An isoleucine on a short helix, flanked by other nonpolar side chains and bordered by charged ones, marks the binding site on this ribosomal L7Ae/L30e/S12e/Gadd45 family protein from a Candidatus Woesearchaeota archaeon.

The target sequence: MSLDKLKQILKDKNKLTLGADETVKKIKQGKVQTIFIAKDCKPLTRDTLLSYKKKGDLEIFELDINSAEIGILCKKQFLISVLSC

The starting design, an 84-residue minibinder: SEAERLFNELLRLGEDLEKNRRAFKRIKRRFARLIRSKKLKEELKRLKEKAYELLKSKDKAKGIAAYKVMAVIVEEEWEFLADQ

The predicted pose of the binder on its target:
Amino acid sequence: MSLDKLKQILKDKNKLTLGADETVKKIKQGKVQTIFIAKDCKPLTRDTLLSYKKKGDLEIFELDINSAEIGILCKKQFLISVLSC
Amino acid sequence: SEAERLFNELLRLGEDLEKNRRAFKRIKRRFARLIRSKKLKEELKRLKEKAYELLKSKDKAKGIAAYKVMAVIVEEEWEFLADQ
């Protein structure tokens, strides 16, 4: 259920980490359980995030929505290709 | 289709919201009502893709309008209306 989980998490947007760089930083700190990746996420970024899955029991959802849609859902005026919490 | 007509009209109106705010809001309501019909799922996907490509436009006003119109679709589809 990637979409239902995303809907629930978006109700508390202040607990979300926006963007790949901050997500990777928090993965290395052991502070990330769940990652959502946009359909149009750059391949290098997507592959980097997937490489951490084996390491930390991360739940990674590859969404069928693009980064503009994610930005809209987060009430931001910029594109967001990676969300985490 | 009516969905595509309303989509195109919103794009046009959205390029100058200082001038077109009332008209944009009126057409947005009609478009939102149409979006609640699940019969339009494939058409709305195509329209969102058109808007996504317009975000790349060198014309800043067209990009801003495209973002706003995509937001109408996305917000209605996701049941996440603006939280109070």

That isoleucine is the target's I72. The binder's fourth helix surrounds it with Y67, M70, A71, V74 and E75, while its third helix sets K48 against target E69 and Y52 against target D40 and N66. All structures and outcomes here are inferred by computation, and none is measured. Each variant carries changes to the binder and is compared with the reference, the best design so far.

## K25E and W78L

Binder K25, in the second helix, has no steady target contact, while W78, just past the fourth, covers target L3, L6, K7 and L73. This variant is predicted to bind worse. The leucine reaches only target L73, and the lost surface may outweigh a new salt bridge from binder K45 to target D64.

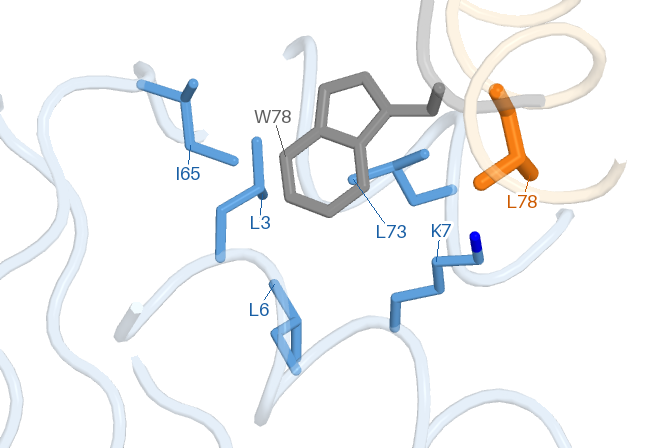
W78L beside target L3, L6, K7 and L73, with the old side chain gray, the new one orange and target residues blue. Here and below, any dashes link polar atoms that lie close in one sampled model; a bond that most other predictions lack is treated as absent in the text.

## Y52E and F80L

Binder Y52 lies against target D40 and N66 and hydrogen-bonds to D40; F80, in the tail, has no settled partner. The pair is expected to reduce affinity sharply. No reliable pose emerges, though a glutamate beside the target's aspartate would plausibly be repelled.

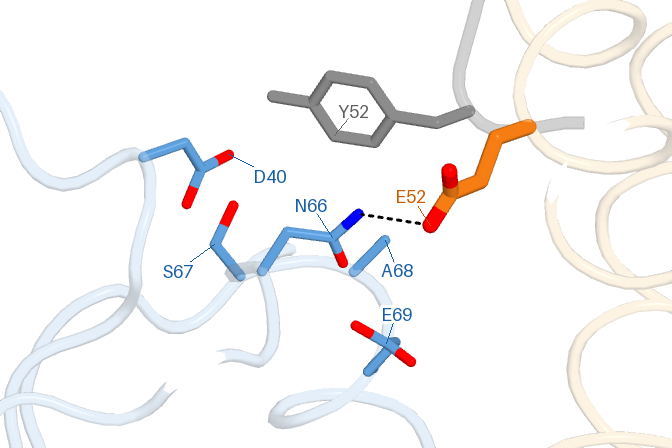
Y52E near target D40, N66 and E69.

## Y52K and F80Y

Lysine now replaces the ring on target D40 and N66, and the uninvolved F80 gains a hydroxyl. Predicted binding weakens greatly. Binder K52 touches both target residues and forms a salt bridge with D40, while Y80 stays free. Complementary charge seems a poor substitute for a flat, rigid ring.

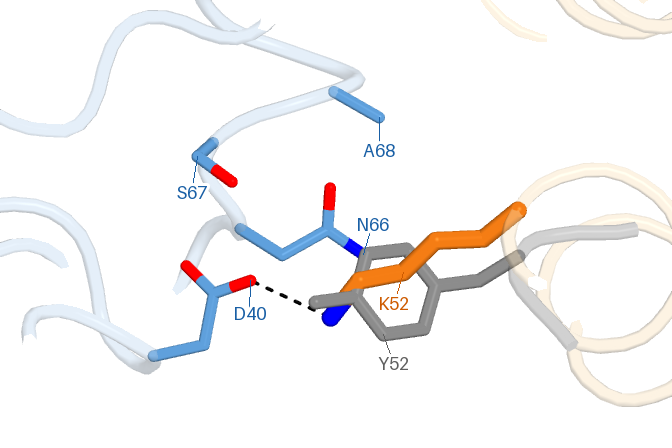
Y52K near target D40 and N66.

## Y52S and V74K

Both positions are in the interface: binder Y52 at target D40 and N66, and V74 among target E69, I72 and L73. The changes are predicted to destabilize the complex severely. The binder adopts another pose, with S52 out of contact and K74 only grazing the target. Lost packing at either position could be responsible.

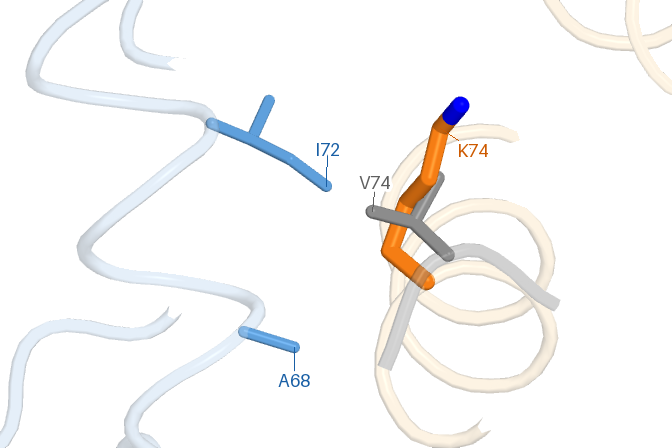
V74K near target A68 and I72, with the old binder laid onto the new pose.

## V74K and F80Y

Binder Y52 stays this time, while V74 again gives up its place on target E69, I72 and L73, and the free F80 becomes tyrosine. This is expected to hurt badly, and the model finds no trustworthy pose. The likely cost is burying a charge against the target's isoleucine and leucine.

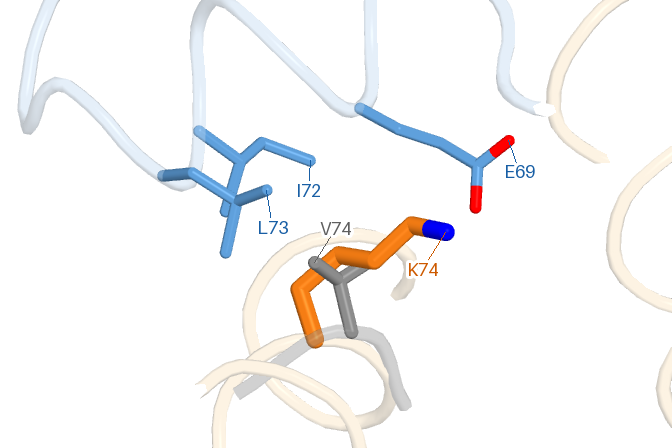
V74K near target E69, I72 and L73, with the variant laid onto the earlier pose.

## Y67N and M70V

Binder Y67 rests on target I72 and Q77 and hydrogen-bonds to the K76 backbone; M70 covers target A68 and I72. The variant is predicted to bind far worse, and its placement is uncertain. Shortening both side chains probably strips away much of the cover on target I72.

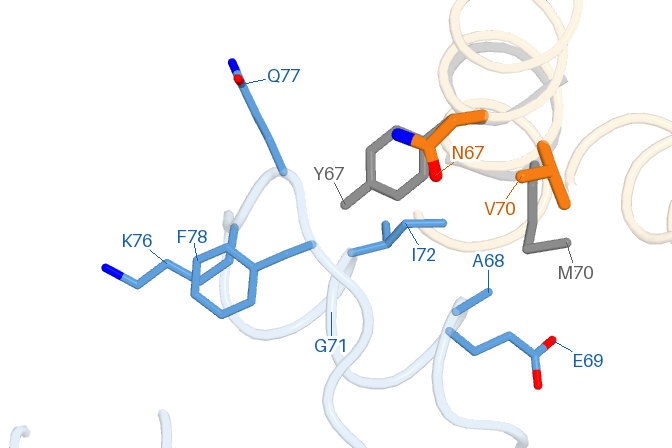
Y67N and M70V near target A68, I72, K76 and Q77.

## Y52F and W78N

Binder Y52 loses the hydroxyl that bonds to target D40, and a small amide replaces W78 on target L3, L6, K7 and L73. Together the changes are expected to enhance affinity, and both pass into the new reference.

Binder F52 still meets target D40 and N66 and adds A68, while N78 hydrogen-bonds to target K7 and touches L73. Salt bridges link binder K45 to target D64 and binder E49 to target K39, and binder L81 settles on target L73. The ring may matter more than its hydroxyl, and the smaller residue at 78 may let the tail approach, but neither change is tested alone.

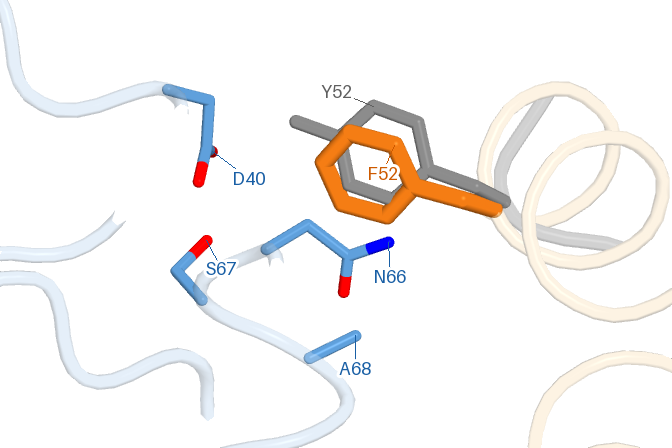
Y52F near target D40, N66 and A68.

## E49K and L81S

Binder E49 pairs with target K39, and L81 lies on target L73 and K75. A large loss of affinity is predicted. Neither new residue holds a contact, and the salt bridge from binder K45 to target D64 also disappears. Reversing a matched charge and removing a nonpolar anchor could each contribute.

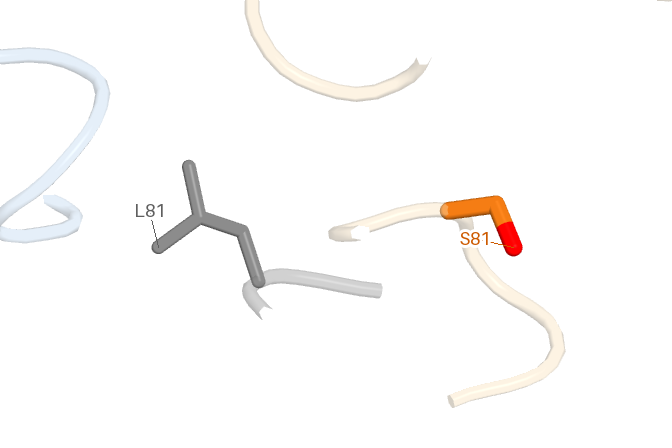
L81S, with the old binder laid onto the new pose and no target residue close enough to draw.

## F52M and N78W

Methionine replaces binder F52 on target D40, N66 and A68, and tryptophan returns in place of N78, which touches target K7 and L73. The pair is predicted to weaken binding greatly. Binder M52 misses target D40. W78 covers a broad patch, but binder L81 leaves target L73 and K75, suggesting that bulk at 78 competes with the tail.

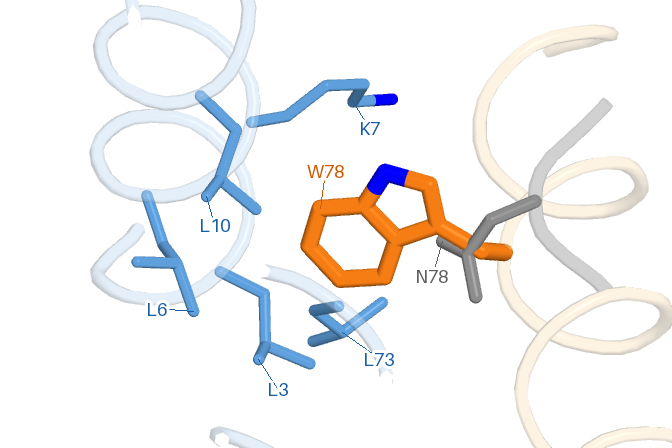
N78W near target L3, L6, K7, L10 and L73.

## N78Q and L81R

The amide bonded to target K7 lengthens by one carbon, and the leucine on target L73 and K75 becomes arginine. The variant is expected to bind much worse. Binder Q78 loses the hydrogen bond and only brushes target L73. R81 reaches target D4 but also nears the positive K7, so its salt bridge probably comes with repulsion as well as lost packing.

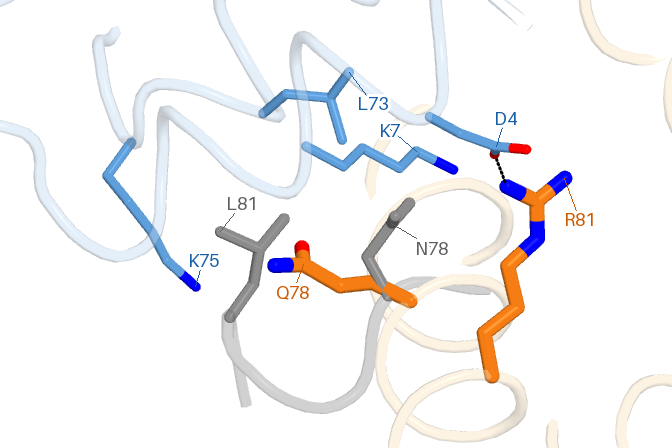
L81R and N78Q near target D4, K7, L73 and K75, with the old binder laid onto the new pose.

## F80Y and L81V

In this reference, binder F80 lies on target K7, L10 and K11, and L81 on target L73 and K75. These modest substitutions are predicted to destabilize the complex markedly. With no dependable pose, there are no contacts to explain so large an effect.

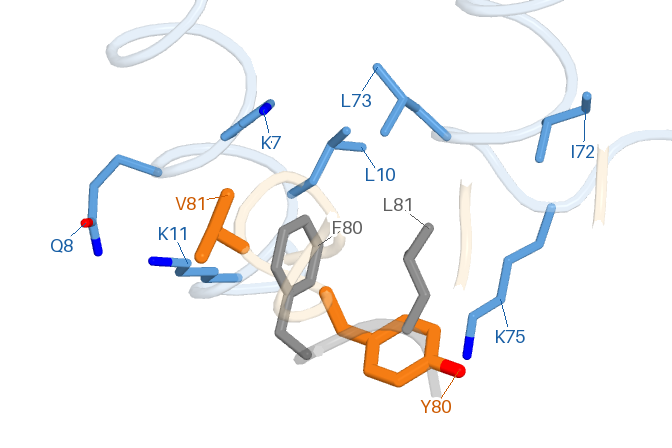
F80Y and L81V near target K7, L10, K11, L73 and K75, with the variant laid onto the earlier pose.

## Y67W and F80E

Binder Y67 contacts target I72, Q77 and the K76 backbone, and F80 occupies the patch at target K7, L10 and K11. The variant is predicted to bind better and becomes the reference, with both changes retained.

Binder W67 gives up the hydrogen bond but spreads over target A68, I72, Q77 and F78. E80 makes no steady contact, and binder L81 shifts onto the vacated patch, with a backbone hydrogen bond to target K75. The broader ring is a plausible source of the gain, although the rearranged tail may share the credit.

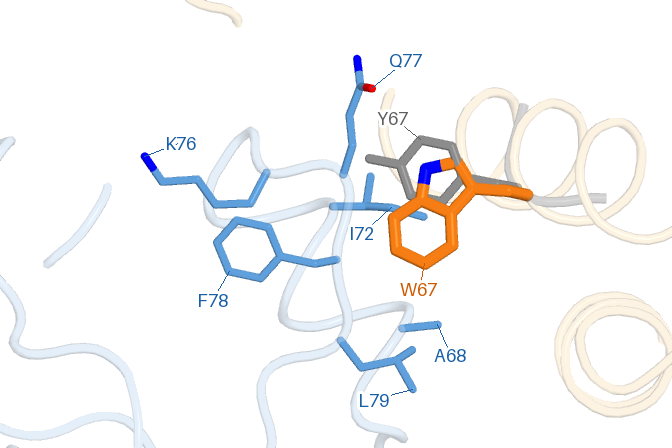
Y67W near target A68, I72, Q77 and F78.

## V74I and D83G

Binder V74 sits among target E69, I72 and L73, while D83 only skims target K75. Predicted affinity is essentially unchanged, so the reference stays. Both new residues keep the same contacts, and position 74 apparently has room for another nonpolar carbon.

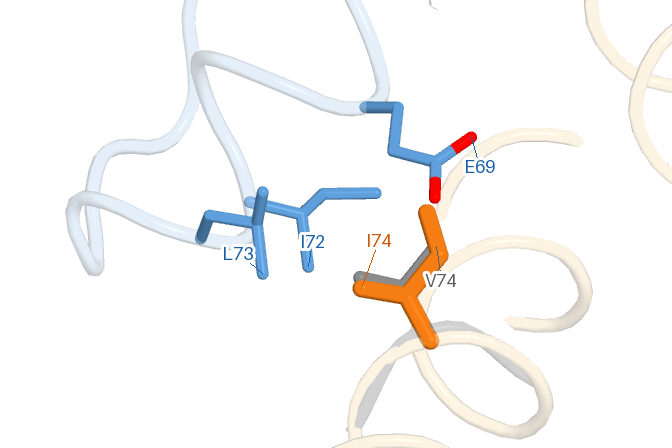
V74I near target E69, I72 and L73.

## L81F and Q84R

Binder L81 packs against target K7, L10 and K11 and bonds through its backbone to target K75; Q84 grazes target K13. The changes are expected to hurt. Binder F81 keeps the packing but loses the hydrogen bond, perhaps because the ring displaces the backbone, and R84 finds no partner.

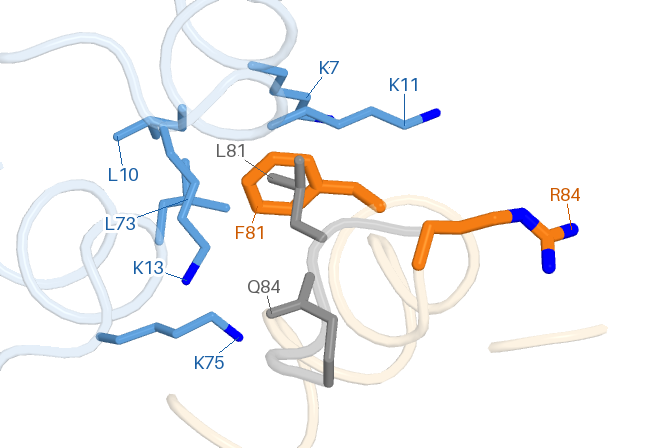
L81F and Q84R near target K7, L10, K11, K13 and K75.

## E75K and L81R

Binder E75 by now makes only slight contact with target I72, while L81 holds the tail on target K7, L10 and K11. The pair is predicted to weaken binding. The binder's new K75 leans on target I72, but R81 loses contact, as might be expected of a positive side chain facing lysines.

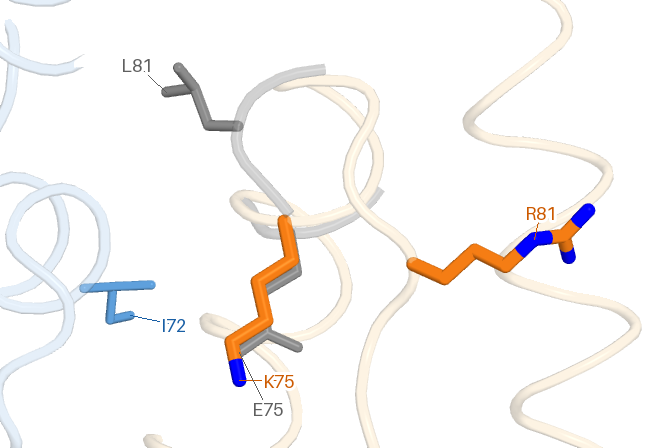
L81R and E75K with target I72, the old binder laid onto the new pose.

## K48Q and L55F

In the third helix, binder K48 forms a salt bridge with target E69, and L55 just reaches target A68. Affinity is expected to fall steeply. The pose changes, leaving binder Q48 unpaired and F55 on target I72. The missing charge may release the helix, or the added bulk may push it aside.

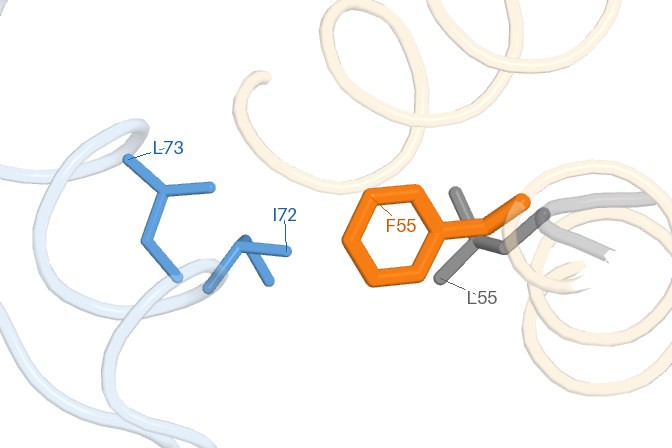
L55F near target I72 and L73, with the old binder laid onto the new pose.

## F52Y and N78Y

Tyrosines replace binder F52, on target D40, N66 and A68, and N78, at target K7 and L73. This variant is predicted to bind far worse. Binder Y52 regains its hydrogen bond to target D40 but loses A68. Y78 packs without bonding to target K7, and binder L81 loses its hold on target K11 and K75, again suggesting that a large residue at 78 crowds the tail.

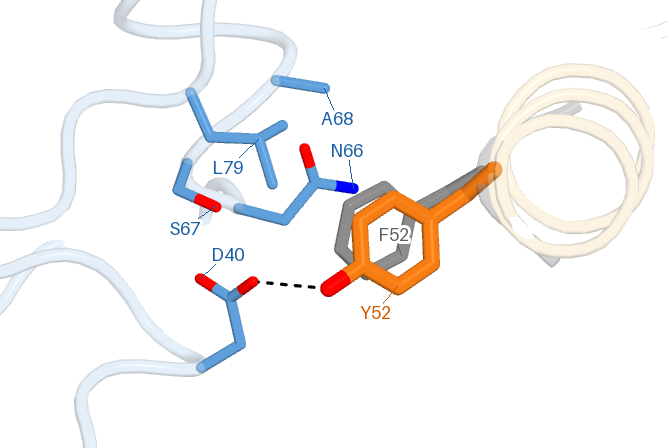
F52Y near target D40, N66 and A68.

## F52K and V74T

Lysine replaces the ring on target D40, N66 and A68, and threonine brings a hydroxyl to valine's place among target E69, I72 and L73. The changes are predicted to destabilize the complex severely. No credible pose remains, probably because two nonpolar contacts turn polar at once.

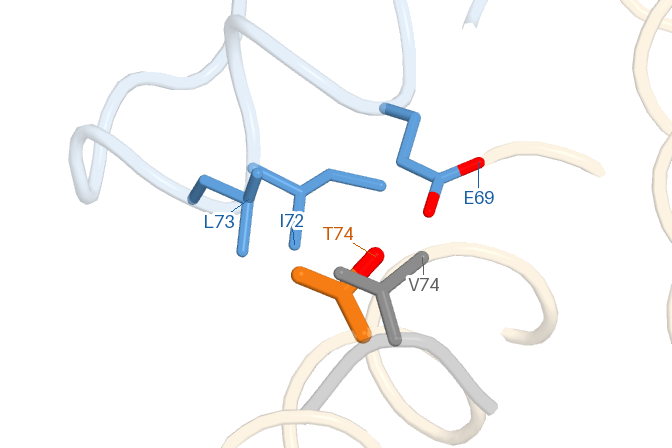
V74T near target E69, I72 and L73, with the variant laid onto the earlier pose.

## What the predictions favor

The best design carries Y52F, Y67W, W78N and F80E. It has a confidently modelled interface and is predicted to bind far better than the start.

Its sequence: SEAERLFNELLRLGEDLEKNRRAFKRIKRRFARLIRSKKLKEELKRLKEKAFELLKSKDKAKGIAAWKVMAVIVEEENEELADQ

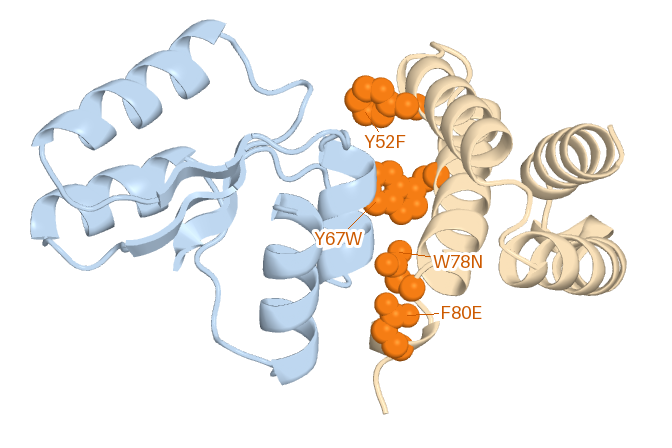
The final complex, with the target pale blue, the binder pale orange and the side chains that differ from the start as orange spheres.

The predictions favor nonpolar cover around target I72: a broad aromatic at binder position 67, methionine at 70, alanine at 71, and valine or isoleucine at 74. Binder position 52 does best with phenylalanine over target D40, N66 and A68. Alongside, binder K45, K48 and E49 match the charges of target D64, E69 and K39, respectively.

In the tail, the favored arrangement is asparagine at 78 bonded to target K7, and leucine at 81 on target K7, L10 and K11, with position 80 free to be polar. Because changes come in pairs, these preferences remain inferences. They argue against charged or small polar residues at 52 and 74, shorter side chains at 67 and 70, removing the matched charges, bulk at 78 once the tail is seated, and arginine at 81 beside the target's lysines.